An arginine in a loop between two helices marks this site on the target, an Hpt domain-containing protein from Ramlibacter. The binder is an antibody Fv, with heavy chain (HC) and light chain (LC) each numbered sequentially. Nothing here is measured: all structures and effects are predictions.

Target sequence: MTQLPPVVPGLDIERGLRQCGGRTPLYQALLRLYLQHSGGFGAELRGALARGDRAAAARMAHTLKGSSAQVGATRIEQLAAELESALRGQARVDDTLAQLAQLEPALSALLAALAPHLAPD

Starting binder: VH: QVQLQQSGGGLVQPGGSMKIFCAASGFKIRDALADWVRQSPEKGLEWVAEILPAFVPPETYYAESVKGRFTITRDDSKSRMSLQMNSLRAEDTGIYYCSGFFDLRTYWGQGTTVTVSS VL: DIQLTQTPLSLPVSLGDQASISCRSSQSSVHSYYKRFFHWYLQKPGQSPKLLIYKVSNRESGVPDRFSGSGSGTDFTLKISSVEAEDLGVYFCSQSSEYPTFGGGTKLEIK

Predicted starting complex, target first:
Amino acid sequence: MTQLPPVVPGLDIERGLRQCGGRTPLYQALLRLYLQHSGGFGAELRGALARGDRAAAARMAHTLKGSSAQVGATRIEQLAAELESALRGQARVDDTLAQLAQLEPALSALLAALAPHLAPD
Amino acid sequence: QVQLQQSGGGLVQPGGSMKIFCAASGFKIRDALADWVRQSPEKGLEWVAEILPAFVPPETYYAESVKGRFTITRDDSKSRMSLQMNSLRAEDTGIYYCSGFFDLRTYWGQGTTVTVSS
Amino acid sequence: DIQLTQTPLSLPVSLGDQASISCRSSQSSVHSYYKRFFHWYLQKPGQSPKLLIYKVSNRESGVPDRFSGSGSGTDFTLKISSVEAEDLGVYFCSQSSEYPTFGGGTKLEIK
Repeated sequence: MTQLPPVVPGLDIERGLRQCGGRTPLYQALLRLYLQHSGGFGAELRGALARGDRAAAARMAHTLKGSSAQVGATRIEQLAAELESALRGQARVDDTLAQLAQLEPALSALLAALAPHLAPD
Repeated sequence: QVQLQQSGGGLVQPGGSMKIFCAASGFKIRDALADWVRQSPEKGLEWVAEILPAFVPPETYYAESVKGRFTITRDDSKSRMSLQMNSLRAEDTGIYYCSGFFDLRTYWGQGTTVTVSS
Repeated sequence: DIQLTQTPLSLPVSLGDQASISCRSSQSSVHSYYKRFFHWYLQKPGQSPKLLIYKVSNRESGVPDRFSGSGSGTDFTLKISSVEAEDLGVYFCSQSSEYPTFGGGTKLEIK
């Protein structure tokens, strides 16, 4: 069983572990799913916007918000929530792309920080 | 009302097998992080096995003292988990509790006695 | 593997006494966030363990305020300010990081 490092930038490990009753095996399983499912977010969201499917883009942002909250990725959660709100509202596409431009580097940095500690089982 | 109700148990000879059960009501066992914990006078409370909730890939974990002999499984249609215990030894004697973590709370079953004796 | 050492093993008291139970974790951990998943249980005869204190110092619903938990680092304490007859039984400390481990128990009993 691989231990998580004491600090992972962008991750509130105590909050994530609270959702898991402090049980590292469950938390690591959630983090592996997060790593597996979140890496393509930027490309998928841009694709949805390019085809005019604003509802699909909002659902993608909502999903990232929820999974980020679950694992304790608090900055990604906040950025995803703002993006979801903009997409469900009347924000211009340029404004939502600017929000995505903030979210993508933060998400990429988090996933890169996580990957070395989540070796395949 | 949230409850874990246990069944099974009893007397078995060394080398024998037994299966014990834990049924959840008020929540689905598949949504919980579920464990077996046993209690004996010699070792006190001792963790035995764990199964992860169904919203992640199913993985099971075992204490070294039971690995290879015990198997935790879950029947989601009956909201029930079980512990199959094979190659039983005298030191496996004890009261077996199921435990579940759900909605930020931990619940315990009432306990099932397993006695391994000639 | 995280071992929890409880002291004392037996704690005889008179009703109304203050009681104090100690638990020490073997965990030499760089991960301070694991230390907050530390709990206390009471087991009365013929019953399953019942949660009293979770995450060091938080009382479970229905637990009287005469029970308090504290601790830091590897040392944790449960105190009962004025023991009542319903408080008698065996107390266990527990931690729930990686997988649960438990202290050996402290029997609170009448002198």

Residues without an HC or LC label belong to the target. That arginine, Arg23, forms salt bridges with HC Asp35 and HC Glu50. CDR-H2 covers a hydrophobic patch of Leu26, Ala29, Leu30 and Leu33, while CDR-L1 reaches from the target's N-terminal loop to Glu14, Leu17 and Arg18. Each candidate is compared with the baseline, the best design up to that point, which at first is the starting binder.

Do HC E59L and LC V30A make the association less stable? Yes, it is predicted to be far less stable, and both are dropped. HC Glu59 in CDR-H2 only grazes Asp121, and LC Val30 in CDR-L1 only grazes Pro6. The candidate cannot be placed reliably on the target. Such faint contacts do not explain the loss, and neither substitution can be singled out.

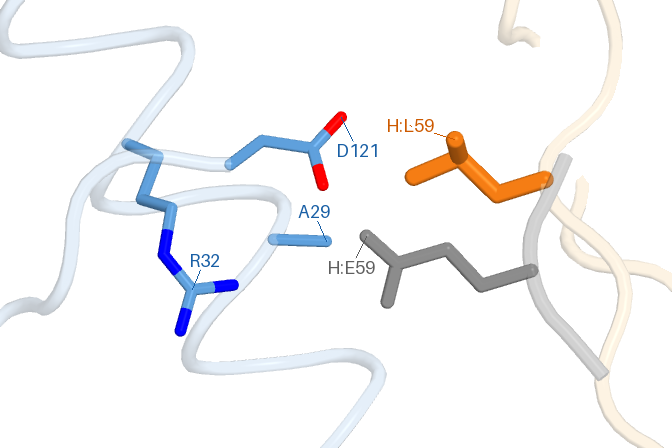
HC E59L near Ala29, Arg32 and Asp121, with the old side chain gray, the new one orange and target residues blue. These views use one predicted model apiece and draw its polar contacts as dashes; the text goes by what most predictions agree on, which may be fewer bonds.

Do HC V56I and HC P57Q make a better or a worse binder? A much worse one in the prediction, so the baseline stays. In CDR-H2, HC Val56 nestles among Leu26, Ala29, Leu30 and Leu33, and HC Pro57 rests on Leu33. No dependable binding arrangement emerges after the change. Isoleucine may crowd a close fit, or glutamine may loosen the loop while bringing a polar group to a hydrophobic surface.

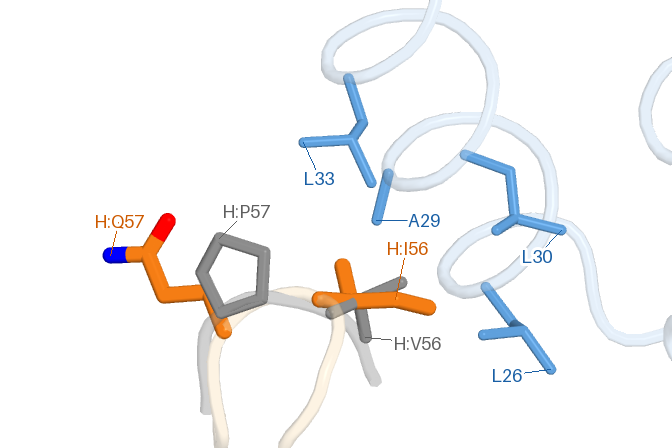
HC V56I and HC P57Q beside Leu26, Ala29, Leu30 and Leu33.

Do LC R36K and LC S97H leave the target bound more firmly? Yes, modelled binding is firmer, and both enter the baseline. In CDR-L1, LC Lys36 keeps the contact and salt bridge that arginine makes with Glu14. In CDR-L3, LC Ser97 just brushes Gly22, whereas the larger histidine also brushes Gln3 and Thr24. LC Glu98 loses its hydrogen bond to Gln3. These small shifts do not clearly account for the gain, which belongs to the pair.

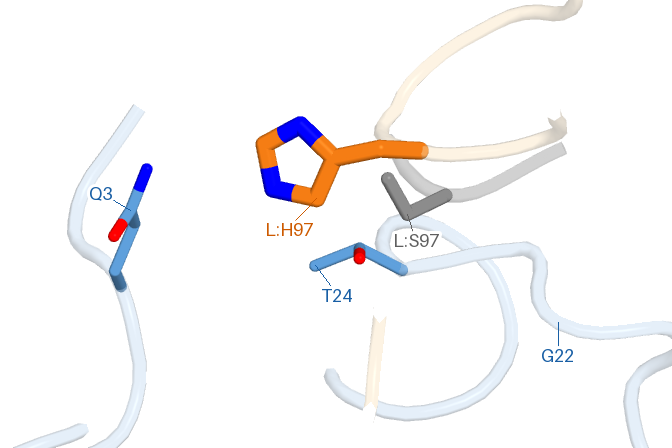
LC S97H near Gln3, Gly22 and Thr24.

Is the interaction likely to be reinforced by HC P53Y and LC S96Y? No, it is likely to be badly undermined, and neither is kept. HC Pro53 in CDR-H2 lies against Leu26, and LC Ser96 in CDR-L3 hydrogen-bonds to the Gly21 backbone. With two tyrosines, the model finds no convincing complex. Either ring could be too bulky for a place where a small residue sits close to the target.

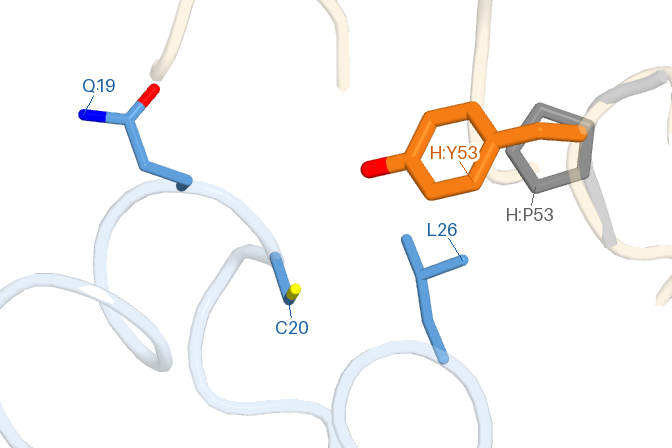
HC P53Y laid onto the baseline's pose, with Gln19, Cys20 and Leu26.

Does LC Y34V make the association less stable? No, predicted stability is about the same, and the baseline is unchanged. The CDR-L1 tyrosine leans on Leu17, while the shorter valine makes no lasting target contact. LC His97 gains a hydrogen bond to Thr24, which may offset the loss, or the ring may simply contribute little.

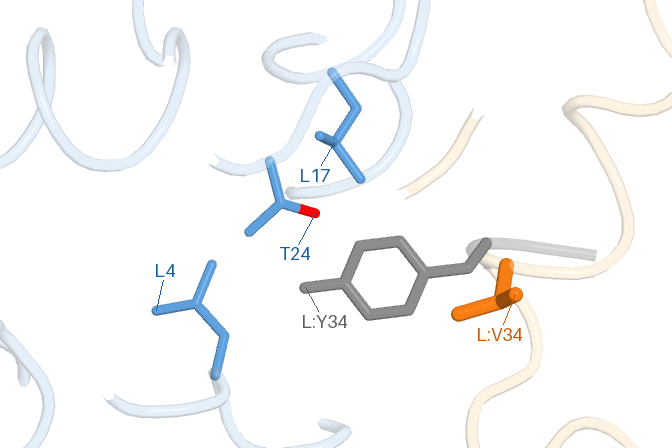
LC Y34V with Leu4, Leu17 and Thr24.

Does LC F37Y make a better or a worse binder? Neither: it is predicted to be comparable, and phenylalanine stays. LC Phe37 in CDR-L1 spreads over Leu17, Arg18, Gly21 and Gly22. Tyrosine still covers the glycines but trades the other packing for a hydrogen bond to the Arg18 backbone. Elsewhere, LC His97 gains a backbone hydrogen bond with Thr24, and HC Glu59 nears the like-charged Asp121. Either flat ring seems to suit a surface that glycines leave exposed.

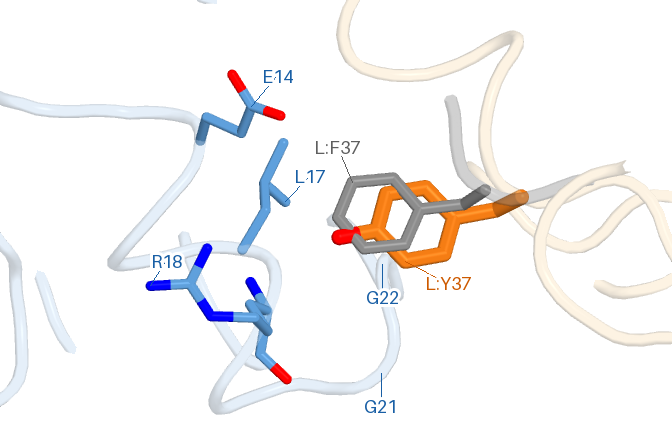
LC F37Y with Glu14, Leu17, Arg18, Gly21 and Gly22.

Do LC S96E and LC E98D leave the target bound more firmly? Yes, computed binding is firmer, and both are carried forward. LC Ser96 hydrogen-bonds to the Gly21 backbone; glutamate instead lies along Gly22 and Arg23 and adds another salt bridge to the arginine. LC position 98, also in CDR-L3, skims Met1, Thr24 and Pro25 with either acid, though aspartate no longer reaches Arg23. The new charge pair is a plausible reason for the gain, but it is not tested alone.

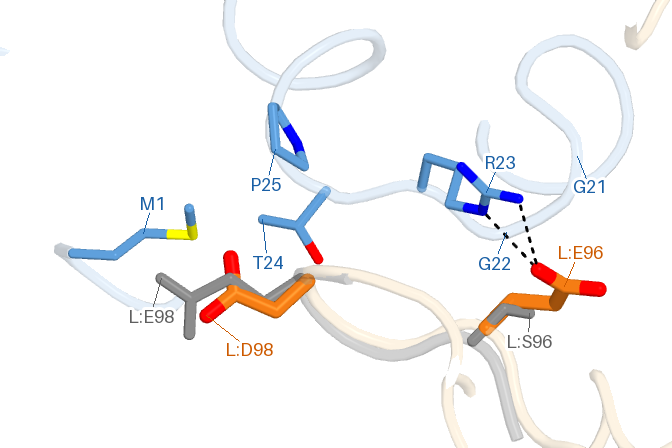
LC S96E and LC E98D with Met1, Gly21, Gly22, Arg23, Thr24 and Pro25.

Is the interaction likely to be reinforced by LC F37D? No, it is expected to be severely weakened, and the substitution is discarded. The ring covers Leu17, Arg18 and Gly22, whereas aspartate holds no consistent contact. Packing also disappears between HC Leu104 and Arg18, LC Lys36 and Glu14, and LC Glu96 and Gly22. A small charged group apparently cannot replace a broad aromatic face, even with Arg18 nearby.

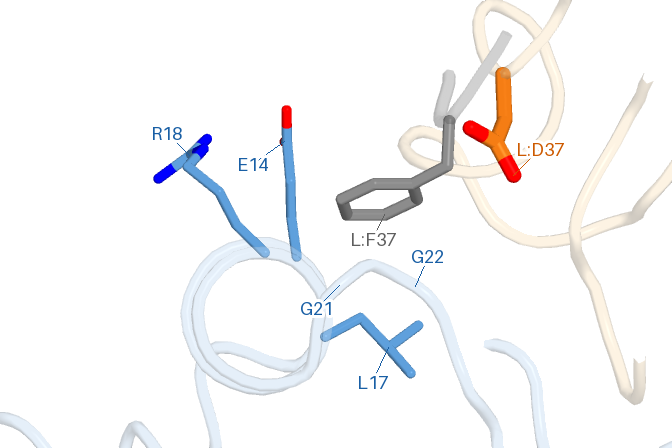
LC F37D with Glu14, Leu17, Arg18, Gly21 and Gly22.

Does LC H31N make the association less stable? No, modelled stability hardly changes, and histidine is retained. LC His31 in CDR-L1 touches Pro6 and hydrogen-bonds to its backbone. Asparagine still touches Pro6 but bonds to the Leu4 backbone instead. This loop offers several backbone partners, which may be why either polar side chain serves.

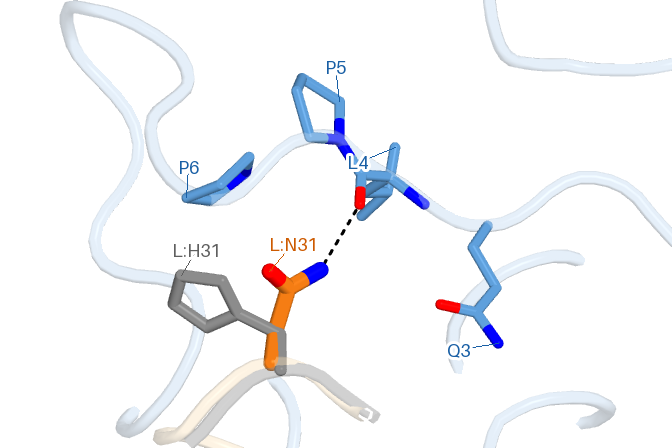
LC H31N beside Gln3, Leu4, Pro5 and Pro6.

Do HC F55I and LC V30P make a better or a worse binder? A worse one by prediction, so both are set aside. HC position 55 in CDR-H2 meets Leu30 with either side chain. LC Val30 has no persistent contact here, and proline merely grazes Gln3. Isoleucine may cover Leu30 less well, or proline may distort CDR-L1, but the contacts do not settle the matter.

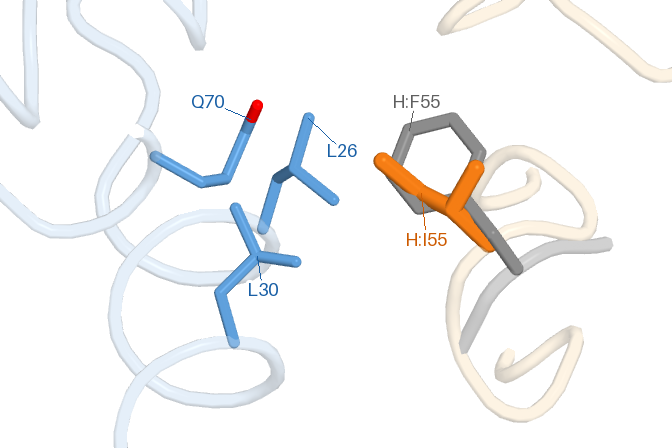
HC F55I near Leu26, Leu30 and Gln70.

Do HC D103S and LC H31N leave the target bound more firmly? No, it is predicted to be held about as firmly, and the baseline stands. HC position 103 in CDR-H3 makes no steady contact as either residue. LC Asn31 again replaces histidine's bond to Pro6 with one to the Leu4 backbone, and now also bonds to Gln3, which LC Tyr34 comes to touch. Since LC H31N alone is neutral, HC D103S seems to matter little. Extra hydrogen bonds need not help, perhaps because they replace bonds to water.

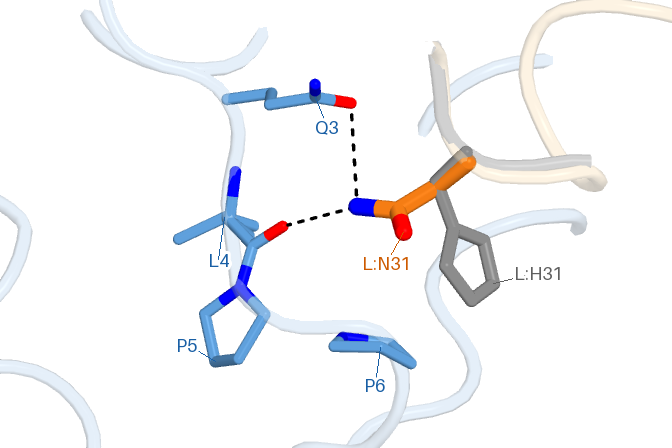
LC H31N in this candidate, with Gln3, Leu4, Pro5 and Pro6.

Is the interaction likely to be reinforced by HC L33I? No, it is likely undermined, and leucine remains. This CDR-H1 position sits against Arg23 and Leu26 both before and after, so the contacts offer no explanation. Isoleucine branches closer to the backbone, and that shape may fit less comfortably beside the arginine.

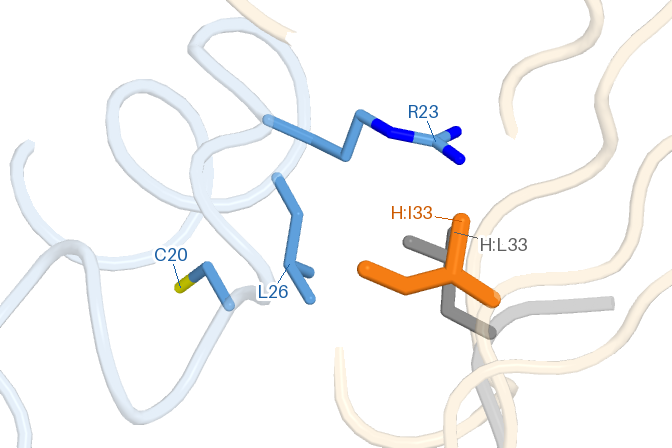
HC L33I with Cys20, Arg23 and Leu26.

Does HC F101L make the association less stable? Yes, computed stability falls, and it is not adopted. HC Phe101 in CDR-H3 lies across Gln19, Cys20 and Gly21, but leucine only skims Cys20, Gly21 and Arg23. HC Leu104 also loses its packing with Arg18, as does LC Glu96 with Gly22. New contacts from HC Phe55 to Leu26 and HC Tyr61 to Met1, plus a salt bridge from HC Glu59 to Arg32, do not compensate. This helix end appears to need the ring's breadth.

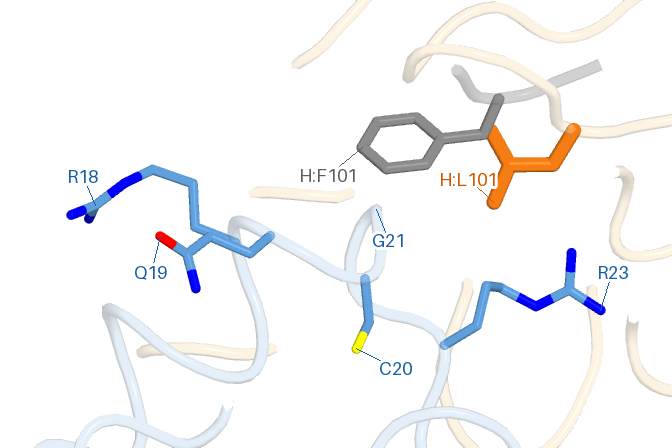
HC F101L with Arg18, Gln19, Cys20, Gly21 and Arg23.

Does LC P100S make a better or a worse binder? A better one in the model, and it joins the baseline. LC Pro100 in CDR-L3 simply rests against Arg23, whereas serine hydrogen-bonds to it. LC Asp98 also gains a hydrogen bond to Thr24, and LC Phe37 now reaches Glu14. A small hydroxyl probably suits the arginine's polar tip, and removing proline may let the loop settle.

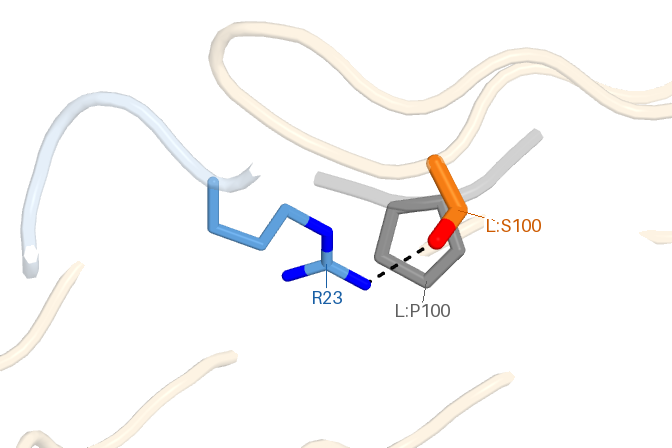
LC P100S beside Arg23.

Do LC Y99G and LC S100P leave the target bound more firmly? No, predicted binding is less firm, and both are rejected. LC position 99 in CDR-L3 only brushes Arg23, as tyrosine or glycine. Restoring proline turns the hydrogen bond with Arg23 back into simple packing, and LC Asp98 loses its bond to Thr24. Undoing the previous gain could explain the result, so glycine's own effect is unknown.

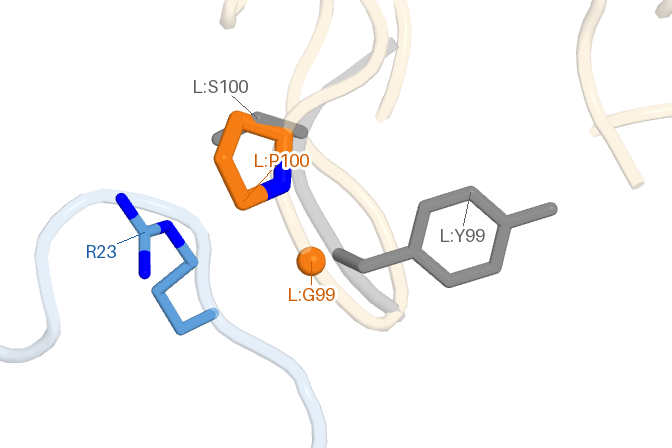
LC Y99G and LC S100P beside Arg23.

Is the interaction likely to be reinforced by LC F37L and LC D98E? No, it is likely to be greatly undermined, and the baseline holds. LC Phe37 covers Glu14, Leu17, Arg18 and Gly22, and LC Asp98 hydrogen-bonds to Thr24. The candidate has no trustworthy position on the target. Losing the ring is the stronger suspect, given LC F37D and the earlier designs that accommodate LC Glu98, but the two effects are not separated.

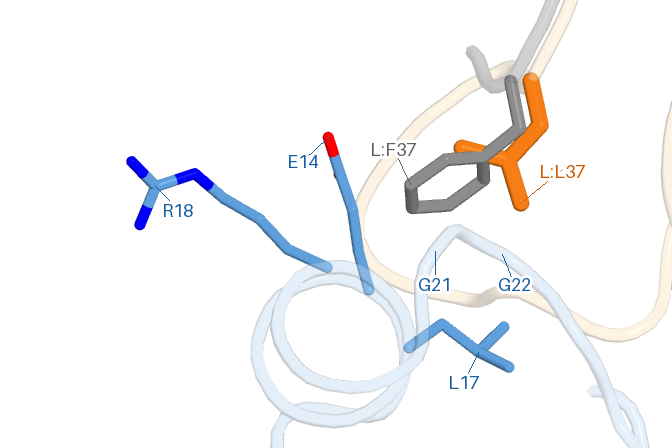
LC F37L laid onto the baseline's pose, with Glu14, Leu17, Arg18, Gly21 and Gly22.

Does HC P57I make the association less stable? Yes, it is predicted to be much less stable, and proline stays. HC Pro57 touches Leu33, while isoleucine makes no sustained contact. HC Glu59 is no longer close to the like-charged Asp121, but that brings no rescue. Hydrophobicity alone seems insufficient: proline probably shapes CDR-H2, which would also fit the earlier loss involving HC P57Q.

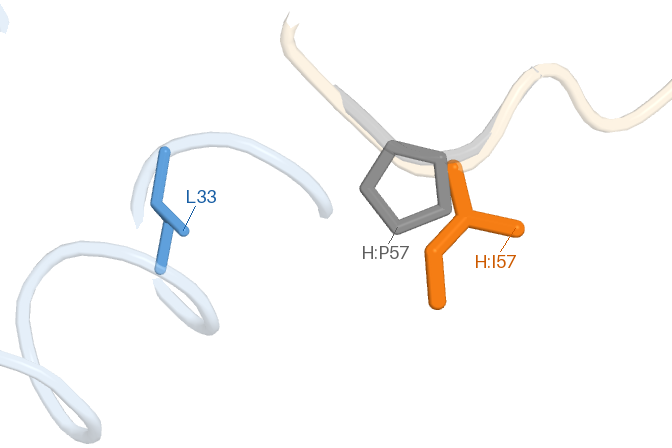
HC P57I near Leu33.

The best design carries LC R36K, S96E, S97H, E98D and P100S, with the HC unchanged. It is predicted to bind far better than the starting binder, through a confidently modelled interface.

Final binder: VH: QVQLQQSGGGLVQPGGSMKIFCAASGFKIRDALADWVRQSPEKGLEWVAEILPAFVPPETYYAESVKGRFTITRDDSKSRMSLQMNSLRAEDTGIYYCSGFFDLRTYWGQGTTVTVSS VL: DIQLTQTPLSLPVSLGDQASISCRSSQSSVHSYYKKFFHWYLQKPGQSPKLLIYKVSNRESGVPDRFSGSGSGTDFTLKISSVEAEDLGVYFCSQEHDYSTFGGGTKLEIK

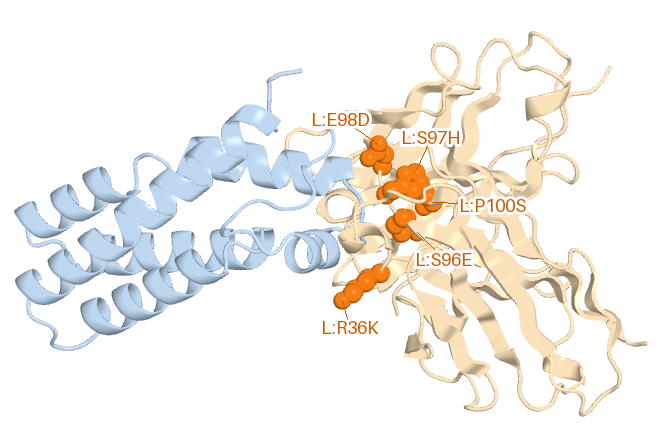
The whole final complex, with the target pale blue, the binder pale orange and side chains that differ from the start as orange spheres.

The predictions favor surrounding Arg23 with acids and a small hydrogen-bonding partner: HC Asp35, HC Glu50, LC Glu96 and LC Ser100, with leucine rather than isoleucine at HC position 33. Nearby, LC His97 and LC Asp98 hydrogen-bond to Thr24, and LC Lys36 pairs with Glu14. The stretch from Leu17 to Gly22 is best met by flat aromatic rings, namely phenylalanine or tyrosine at LC position 37 and phenylalanine at HC position 101. The hydrophobic patch from Leu26 to Leu33 is well served by the existing CDR-H2, especially HC Pro57, although HC Pro53, Phe55 and Val56 are changed only in pairs with other substitutions.

LC positions 31 and 34 and HC position 103 appear more forgiving. The predictions argue against shrinking the rings at LC position 37 and HC position 101, replacing HC Pro57, or returning proline to LC position 100.